# A nanobody against a postulated decoy of host sigma70 or sigmaS

Target, possibly one domain of the postulated decoy: MSRRQNMERWSGVVTSSIKPVATVVKEVVEETPVKTQTIVSLSDEELEHRRRANQIEFDLRIARSYNSKNDDARSRNLQFALTLSDWTSLMSQPTCLYSGKVFSSRGDSPNSRTMERINPMLGYTPENTIAVTKAANSEKSSLDAFMKGSVILPEVKLKLLRKAAYQIEKQLKIKG

Starting nanobody: EVQLVESGGGLVQAGGSLRLSCVASGITYKPTYMAWYRQPPGNERDWVATILGDITFYADSVKGRFTVSRDNAKNTLYLQMNSLEPEDTATYYCWDRKNAIWGQGTLVTVSS

Structure prediction before any mutation:
């Protein structure tokens, strides 16, 4: 199969939902046809204003979400050992760790950003926290529910997990 | 100041191999999350591979051909690329989560 025809890379991963301010600056060159010119560049002053406005909006999103997650962690008696710098880096993560998909800015999208504790028995630390999509987080939470449930005997759970692991290994061999 | 510098790109024949390096300078931490992305000519930046601690993740298009690894003593992230195809032609970028920074990129050209 040709690499150029691998639609999964293009349909499943849109590049970063958070772009450098500099790349945003280039998008507005053609809005002001003041003279006989067919293309009018933004002034340096206008470009800086747009860059600053974008930065302020990003900073406000960081601050709001940081405070909200800290409060949430406290209410659940979970360690919260992330600095604002750590949180900013998580909010700047370009793609979901579990699926590789680009994050959506829409709050109601399955591709919306959420912060996941890799080991759910530990709190929010730089080593234990990643950004993932809501969809990926939801899928992982099904495994957590299976592990917490008490209807299935532990030795039977072990057998089921071993069968699931074998099936996944077969799938990986066929793909790879 | 923290900087990421990629190297190891170049021209290679289809079917060949290359090893990319990303050296993190100006750091005193142990990086836990680093990733490779690539930008084909005229296209957007695509995710390639991630290393998180000892766990590695790969885009479907590179599974089985590419391997990401890390040498913490040298603060270096590697991407071993085997069985290269013309569609792998791109500028390859390294990304570090701790500092939310990109490297400058290294160009890989795979010829038929």
């Amino acid at each position: 199969m040709s690499r150029r025809q691998n639609m999964e890379r293009w349909s499943g991963v849109v590049t970063s939902s958070i772009k450098p301010v500099a790349t945003v600056v280039k998008e507005v060159v053609e809005e002001t046809p003041v003279k006989t010119q067919t293309i009018v560049s933004l002034s340096d002053e206008e470009l800086e204003h747009r860059r600053r406005a974008n930065q302020i909006e990003f900073d406000l999103r960081i601050a709001r979400s940081y405070n909200s997650k800290n409060d949430d962690a406290r209410s659940r008696n979970l360690q919260f050992a992330l600095t604002l710098s750590d949180w900013t880096s998580l909010m700047s993560q370009p793609t979901c760790l579990y699926s590789g998909k680009v994050f959506s800015s829409r709050g109601d999208s399955p591709n919306s950003r959420t912060m996941e504790r890799i080991n759910p028995m530990l709190g929010y630390t730089p080593e234990n926290t990643i950004a993932v999509t809501k969809a990926a987080n939801s899928e992982k939470s099904s495994l957590d529910a299976f592990m917490k449930g008490s209807v299935i005997l532990p030795e039977v759970k072990l057998k089921l997990l071993r069968k699931a692991a074998y099936q996944i290994e077969k799938q990986l061999k066929i793909k790879g | 100041e923290v900087q990421l510098v990629e190297s190891g790109g170049g021209l290679v024949q289809a079917g060949g191999s290359l090893r990319l390096s990303c050296v993190a300078s100006g750091i005193t931490y142990k990086p836990t999350y680093m990733a490779w992305y690539r930008q084909p000519p005229g296209n957007e930046r695509d995710w390639v591979a991630t290393i998180l601690g000892d766990i590695t993740f790969y885009a479907d298009s590179v599974k089985g051909r590419f391997t990401v690894s890390r040498d913490n003593a040298k603060n270096t992230l590697y991407l071993q690329m085997n069985s290269l195809e013309p569609e792998d032609t791109a500028t390859y970028y390294c990304w570090d989560r701790k500092n939310a920074i990109w490297g400058q990129g290294t160009l890989v050209t795979v010829s038929s």

The site on the target includes helical residues Thr88, Ser89, Leu90, Ser92, Pro126 and Glu127, strand residues Thr129 and Ile130, and loop residues Gln93, Pro94, Thr95 and Leu97. Numbering runs sequentially along each chain, without an antibody scheme.

All structures and effects here come from a structural model and are plausible predictions that no experiment has checked. Each variant mutates the best design so far, initially the starting nanobody, and is compared with it.

## The three CDR loops

What follows from mutating tyrosine 33 to phenylalanine and alanine 100 to asparagine?

Result: Predicted affinity decreases, and the variant has no reliable pose. Tyr33 in CDR1 hydrogen-bonds to target Gln93 and packs against Gln93 and Leu97, while Ala100 in CDR3 rests on target Ser89. Losing the hydroxyl or adding a polar amide could each be responsible.

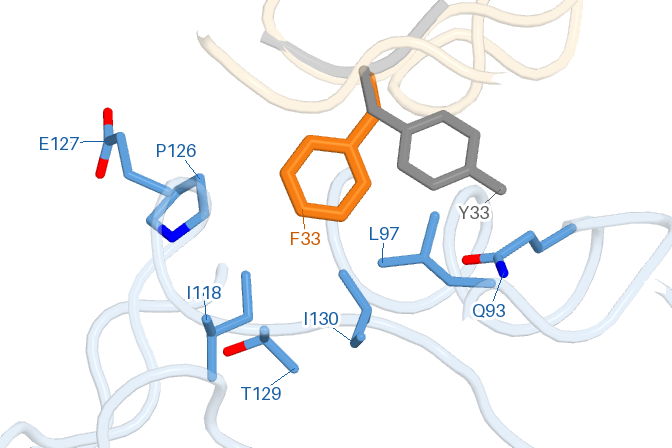
Tyrosine 33 to phenylalanine near target Gln93 and Leu97, with the old side chain gray, the new one orange and target residues blue. Dashes in these pictures mark polar contacts in a single prediction; the text goes by what most predictions agree on, which may be fewer bonds.

How does leucine 52 to tryptophan fare with asparagine 99 to histidine?

Result: Predicted affinity decreases, leaving the binding mode uncertain. Leu52 in CDR2 only grazes target Leu97, Ile118 and Ile130, as Asn99 in CDR3 does Ser89. The larger rings may fit poorly, though such light contacts explain little.

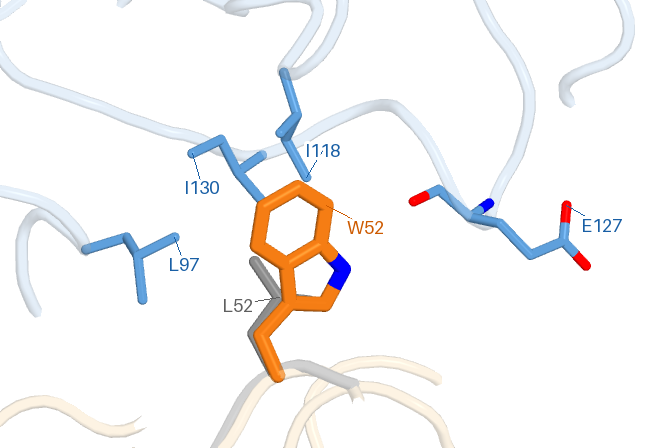
Leucine 52 to tryptophan beside target Leu97, Ile118 and Ile130.

What about leucine 52 to arginine alone?

Result: There is a large decrease in predicted affinity, with no dependable pose. The target residues that Leu52 brushes are all hydrophobic and probably make poor neighbors for a long, charged side chain.

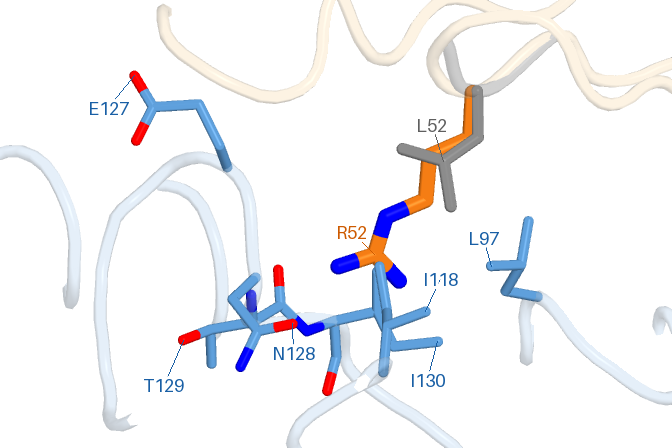
Leucine 52 to arginine near target Leu97, Ile118 and Ile130.

What do tyrosine 33 to arginine and arginine 97 to histidine do together?

Result: Predicted affinity decreases sharply, and the model cannot place the binder with confidence. Arg97 in CDR3 packs on target Ser89 and Leu90 and hydrogen-bonds to the backbone of Pro126 and Thr129. Histidine probably lacks that reach, but the Tyr33 ring is lost too.

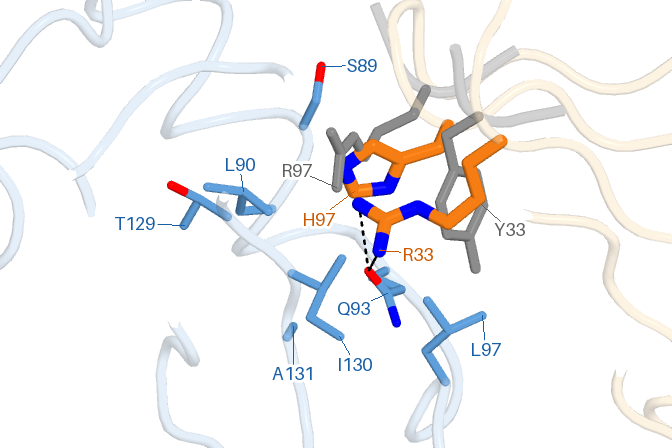
Tyrosine 33 to arginine and arginine 97 to histidine, with target Leu90, Gln93 and Thr129.

What is the effect of arginine 97 to tryptophan with alanine 100 to isoleucine?

Result: Predicted affinity decreases, and no clear pose emerges. A rigid indole seems unlikely to reproduce arginine's hydrogen bonds to the target backbone, although this pair cannot separate its effect from that of Ile100.

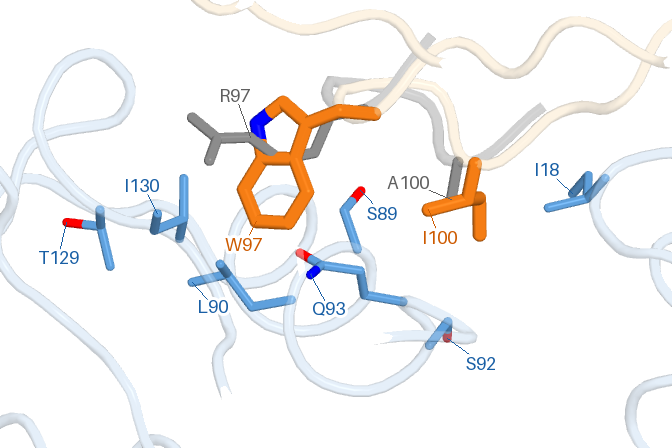
Arginine 97 to tryptophan and alanine 100 to isoleucine near target Ser89, Leu90 and Ser92.

How does phenylalanine 57 to leucine compare?

Result: Predicted affinity decreases, and the docking becomes doubtful. Phe57 in CDR2 lies against target Leu97. Leucine is also hydrophobic, so the ring's size or flat face may be what matters.

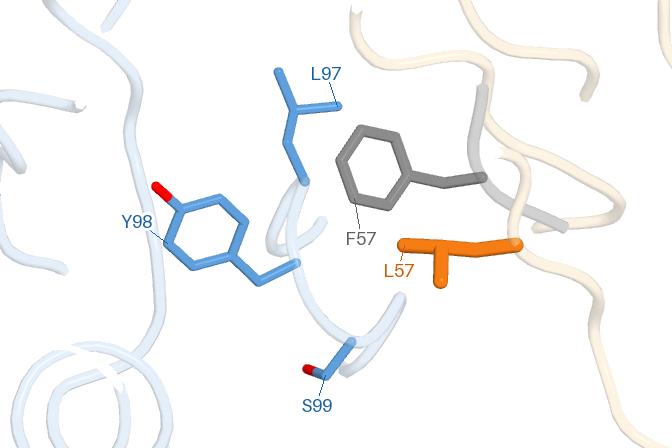
Phenylalanine 57 to leucine beside target Leu97.

What happens with tyrosine 33 to phenylalanine and tryptophan 95 to valine?

Result: Predicted affinity decreases greatly, without a trustworthy pose. Trp95 in CDR3 covers target Ser92, Gln93 and Pro94, a stretch that valine is probably too small to span. The earlier Phe33 variant suffered less, which casts suspicion on Val95 without isolating it.

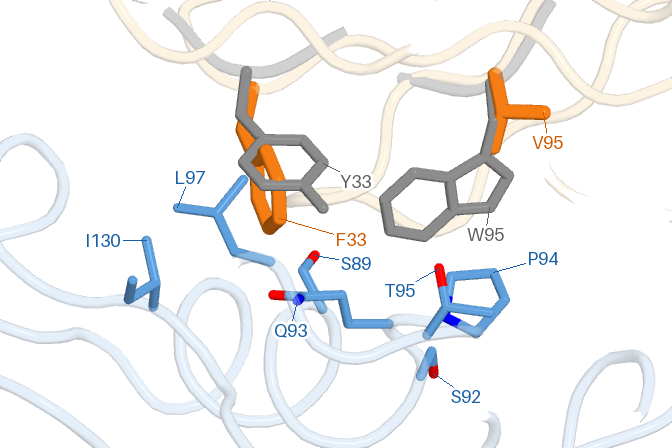
Tyrosine 33 to phenylalanine and tryptophan 95 to valine, with target Ser92, Gln93 and Pro94.

## Around target Ser89, Gln93 and Leu97

What comes of phenylalanine 57 to tyrosine with alanine 100 to isoleucine?

Result: Predicted affinity increases, and both mutations are carried forward. Tyr57 keeps a ring on target Leu97, while Ile100 extends alanine's contact with Ser89 to Thr88 and Ser92. The pose shifts, and binder Arg97 trades its hydrogen bond to target Pro126 for one to Gln93. Broader packing is a plausible cause, but neither mutation is isolated here.

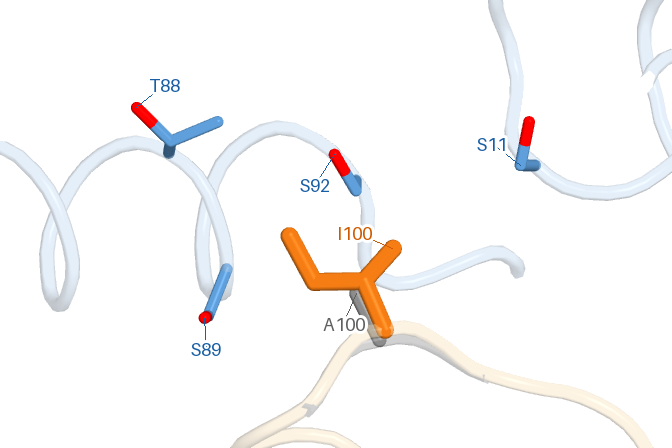
Alanine 100 to isoleucine against target Thr88, Ser89 and Ser92.

How do tyrosine 33 to tryptophan and arginine 97 to glutamine fare?

Result: A steep decrease in predicted affinity comes with an unresolved pose. Tryptophan may crowd the place where Tyr33 meets target Gln93 and Leu97. The shorter, neutral glutamine may be unable to bridge Gln93 and the Thr129 backbone as arginine does in the best design so far.

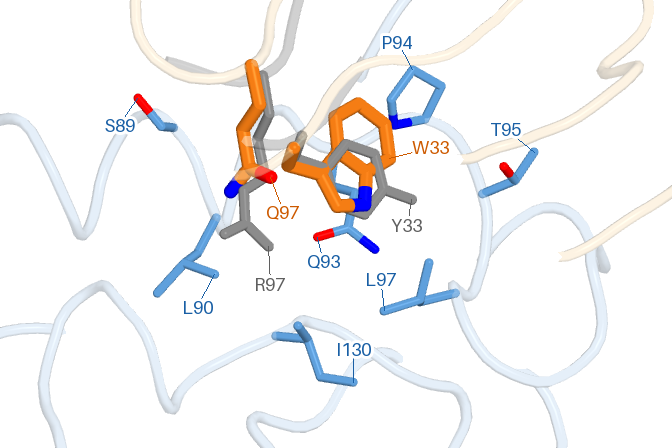
Tyrosine 33 to tryptophan and arginine 97 to glutamine near target Ser89, Gln93 and Leu97.

What does tyrosine 33 to arginine do by itself?

Result: Predicted affinity decreases sharply, and the binder's placement is unclear. Even with binder Arg97 intact, a flexible, charged chain appears to be a poor substitute for the ring packed on target Gln93 and Leu97.

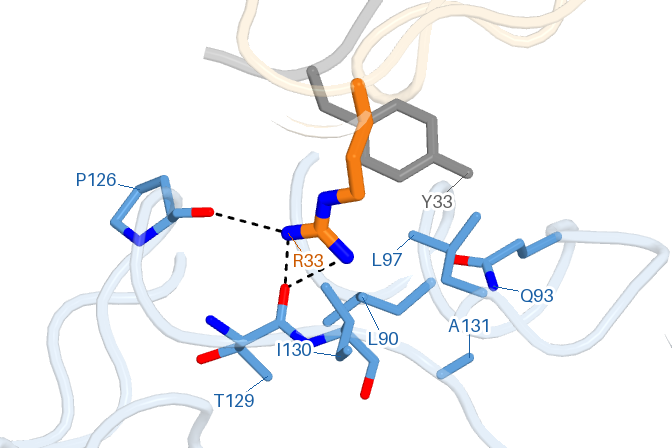
Tyrosine 33 to arginine among target Gln93, Leu97 and Ile130.

## CDR1 and its surroundings

What follows from threonine 32 to isoleucine?

Result: Predicted affinity increases, so Ile32 joins the best design so far. Thr32 makes no steady target contact, whereas isoleucine packs against Pro126 and Glu127, probably favored by the proline ring and the glutamate's carbon chain. The pose shifts, and binder Arg97 gives up target Gln93 to regain the Pro126 backbone.

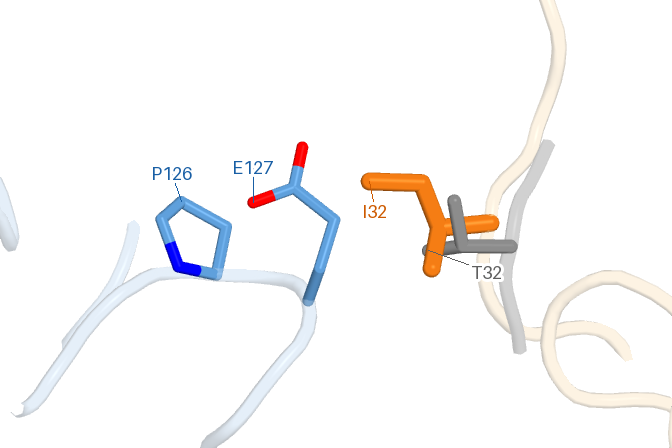
Threonine 32 to isoleucine beside target Pro126 and Glu127.

And tyrosine 33 to isoleucine?

Result: Predicted affinity decreases greatly, with no convincing pose. In the best design so far, Tyr33 both hydrogen-bonds to target Gln93 and packs on Gln93 and Leu97. Isoleucine has neither ring nor hydroxyl, suggesting that hydrophobicity alone is insufficient.

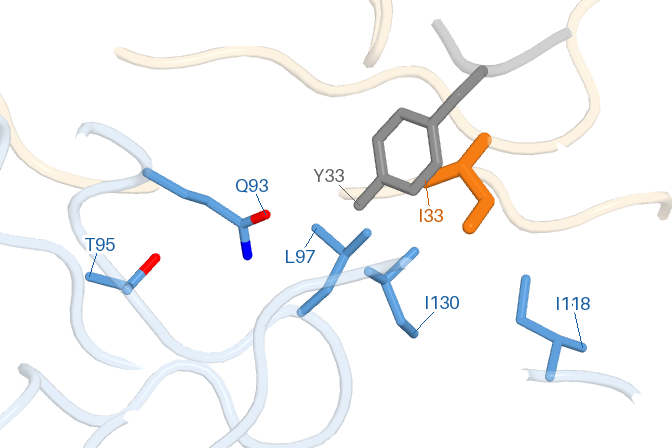
Tyrosine 33 to isoleucine near target Gln93 and Leu97.

What do proline 31 to leucine and isoleucine 55 to serine do?

Result: Predicted affinity increases, and both mutations are kept. Neither position 31 in CDR1 nor 55 in CDR2 touches the target steadily, before or after, so contacts do not explain the gain. A change in loop shape is one possibility.

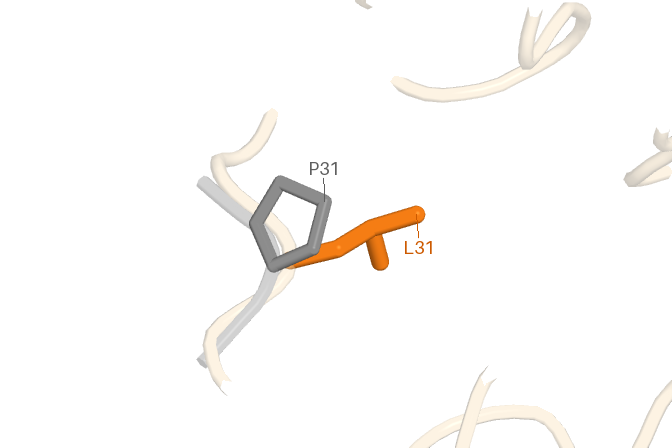
Proline 31 to leucine, with no target residue close enough to draw.

## CDR2 and the end of CDR3

What is the effect of tyrosine 57 to valine?

Result: Predicted affinity decreases sharply, and the model finds no secure pose. Valine probably cannot cover target Leu97 as tyrosine does. Together with the leucine variant, this points to a preference for an aromatic ring.

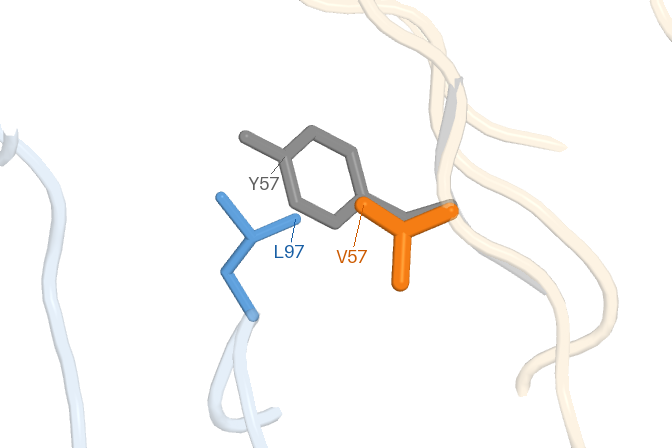
Tyrosine 57 to valine beside target Leu97.

What about isoleucine 101 to proline?

Result: The decrease in predicted affinity is large, and the pose is uncertain. Ile101 has no steady target contact to lose. Proline restricts the backbone and removes an amide hydrogen, so it may distort CDR3.

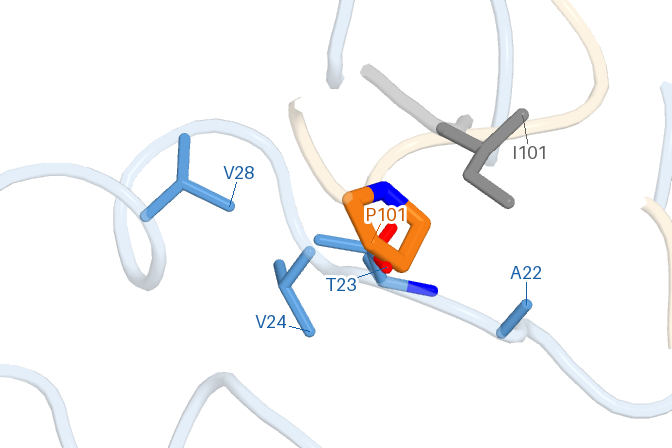
Isoleucine 101 to proline, with target Ala22, Thr23 and Val24.

How does isoleucine 100 to serine compare?

Result: Predicted affinity decreases. Serine hydrogen-bonds to target Ser89 but gives up isoleucine's packing on Thr88, Ser89 and Ser92. The pose shifts, bringing framework Arg45 against target Trp10. The new contacts apparently do not repay the lost packing.

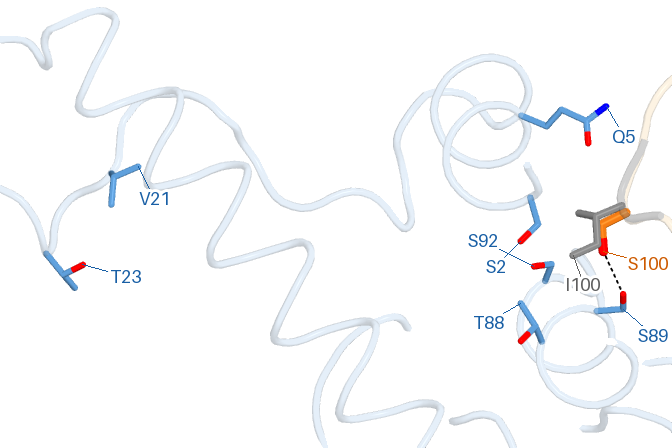
Isoleucine 100 to serine near target Thr88, Ser89 and Ser92.

And isoleucine 100 to valine?

Result: Predicted affinity is essentially unchanged, and Ile100 stays. In a shifted pose, valine packs on target Ser89 and Ser92 but not Thr88, suggesting that the Thr88 contact is dispensable.

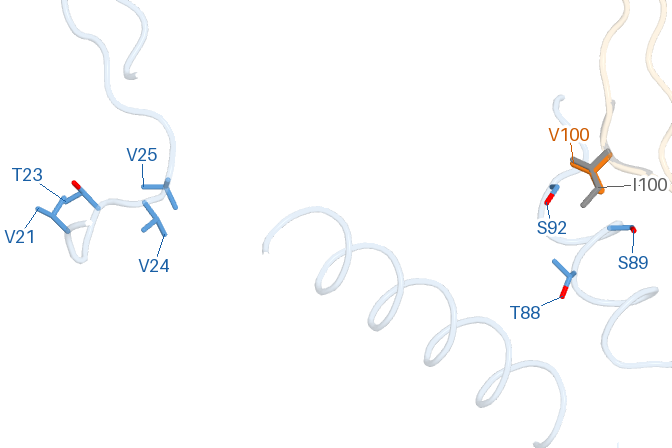
Isoleucine 100 to valine near target Thr88, Ser89 and Ser92.

## The whole interface

The best design overall carries Leu31, Ile32, Ser55, Tyr57 and Ile100. Its predicted affinity is far higher than that of the starting nanobody, and its interface is modelled with confidence.

Final nanobody: EVQLVESGGGLVQAGGSLRLSCVASGITYKLIYMAWYRQPPGNERDWVATILGDSTYYADSVKGRFTVSRDNAKNTLYLQMNSLEPEDTATYYCWDRKNIIWGQGTLVTVSS

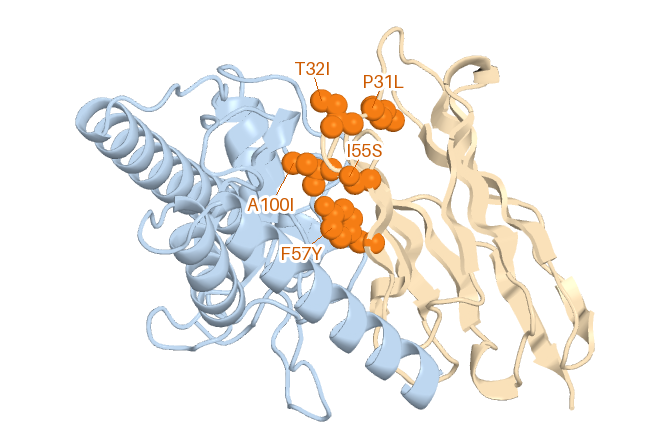
The final complex, with the target pale blue, the binder pale orange and side chains that differ from the start as orange spheres.

In this model, framework residues Tyr37, Trp47 and Trp102 together cover target Pro94, Thr95 and Gly100, and binder Asp60 forms a salt bridge with target Lys175. None of these is tested by mutation.

The predictions favor tyrosine at binder position 33 against target Gln93 and Leu97, and an aromatic ring at 57 over Leu97. They also favor keeping Trp95 across target Ser92 to Pro94 and Arg97 reaching the backbone of Pro126 and Thr129, although these two are only mutated in pairs. At the edges, the binder does best with isoleucine at 32 beside target Glu127 and isoleucine or valine at 100 against Ser89 and Ser92. Leu31 and Ser55 are favored as a pair, for unclear reasons.

The predictions argue against arginine at binder position 33 or 52, aliphatic replacements for the rings at 33 and 57, serine at 100 and proline at 101.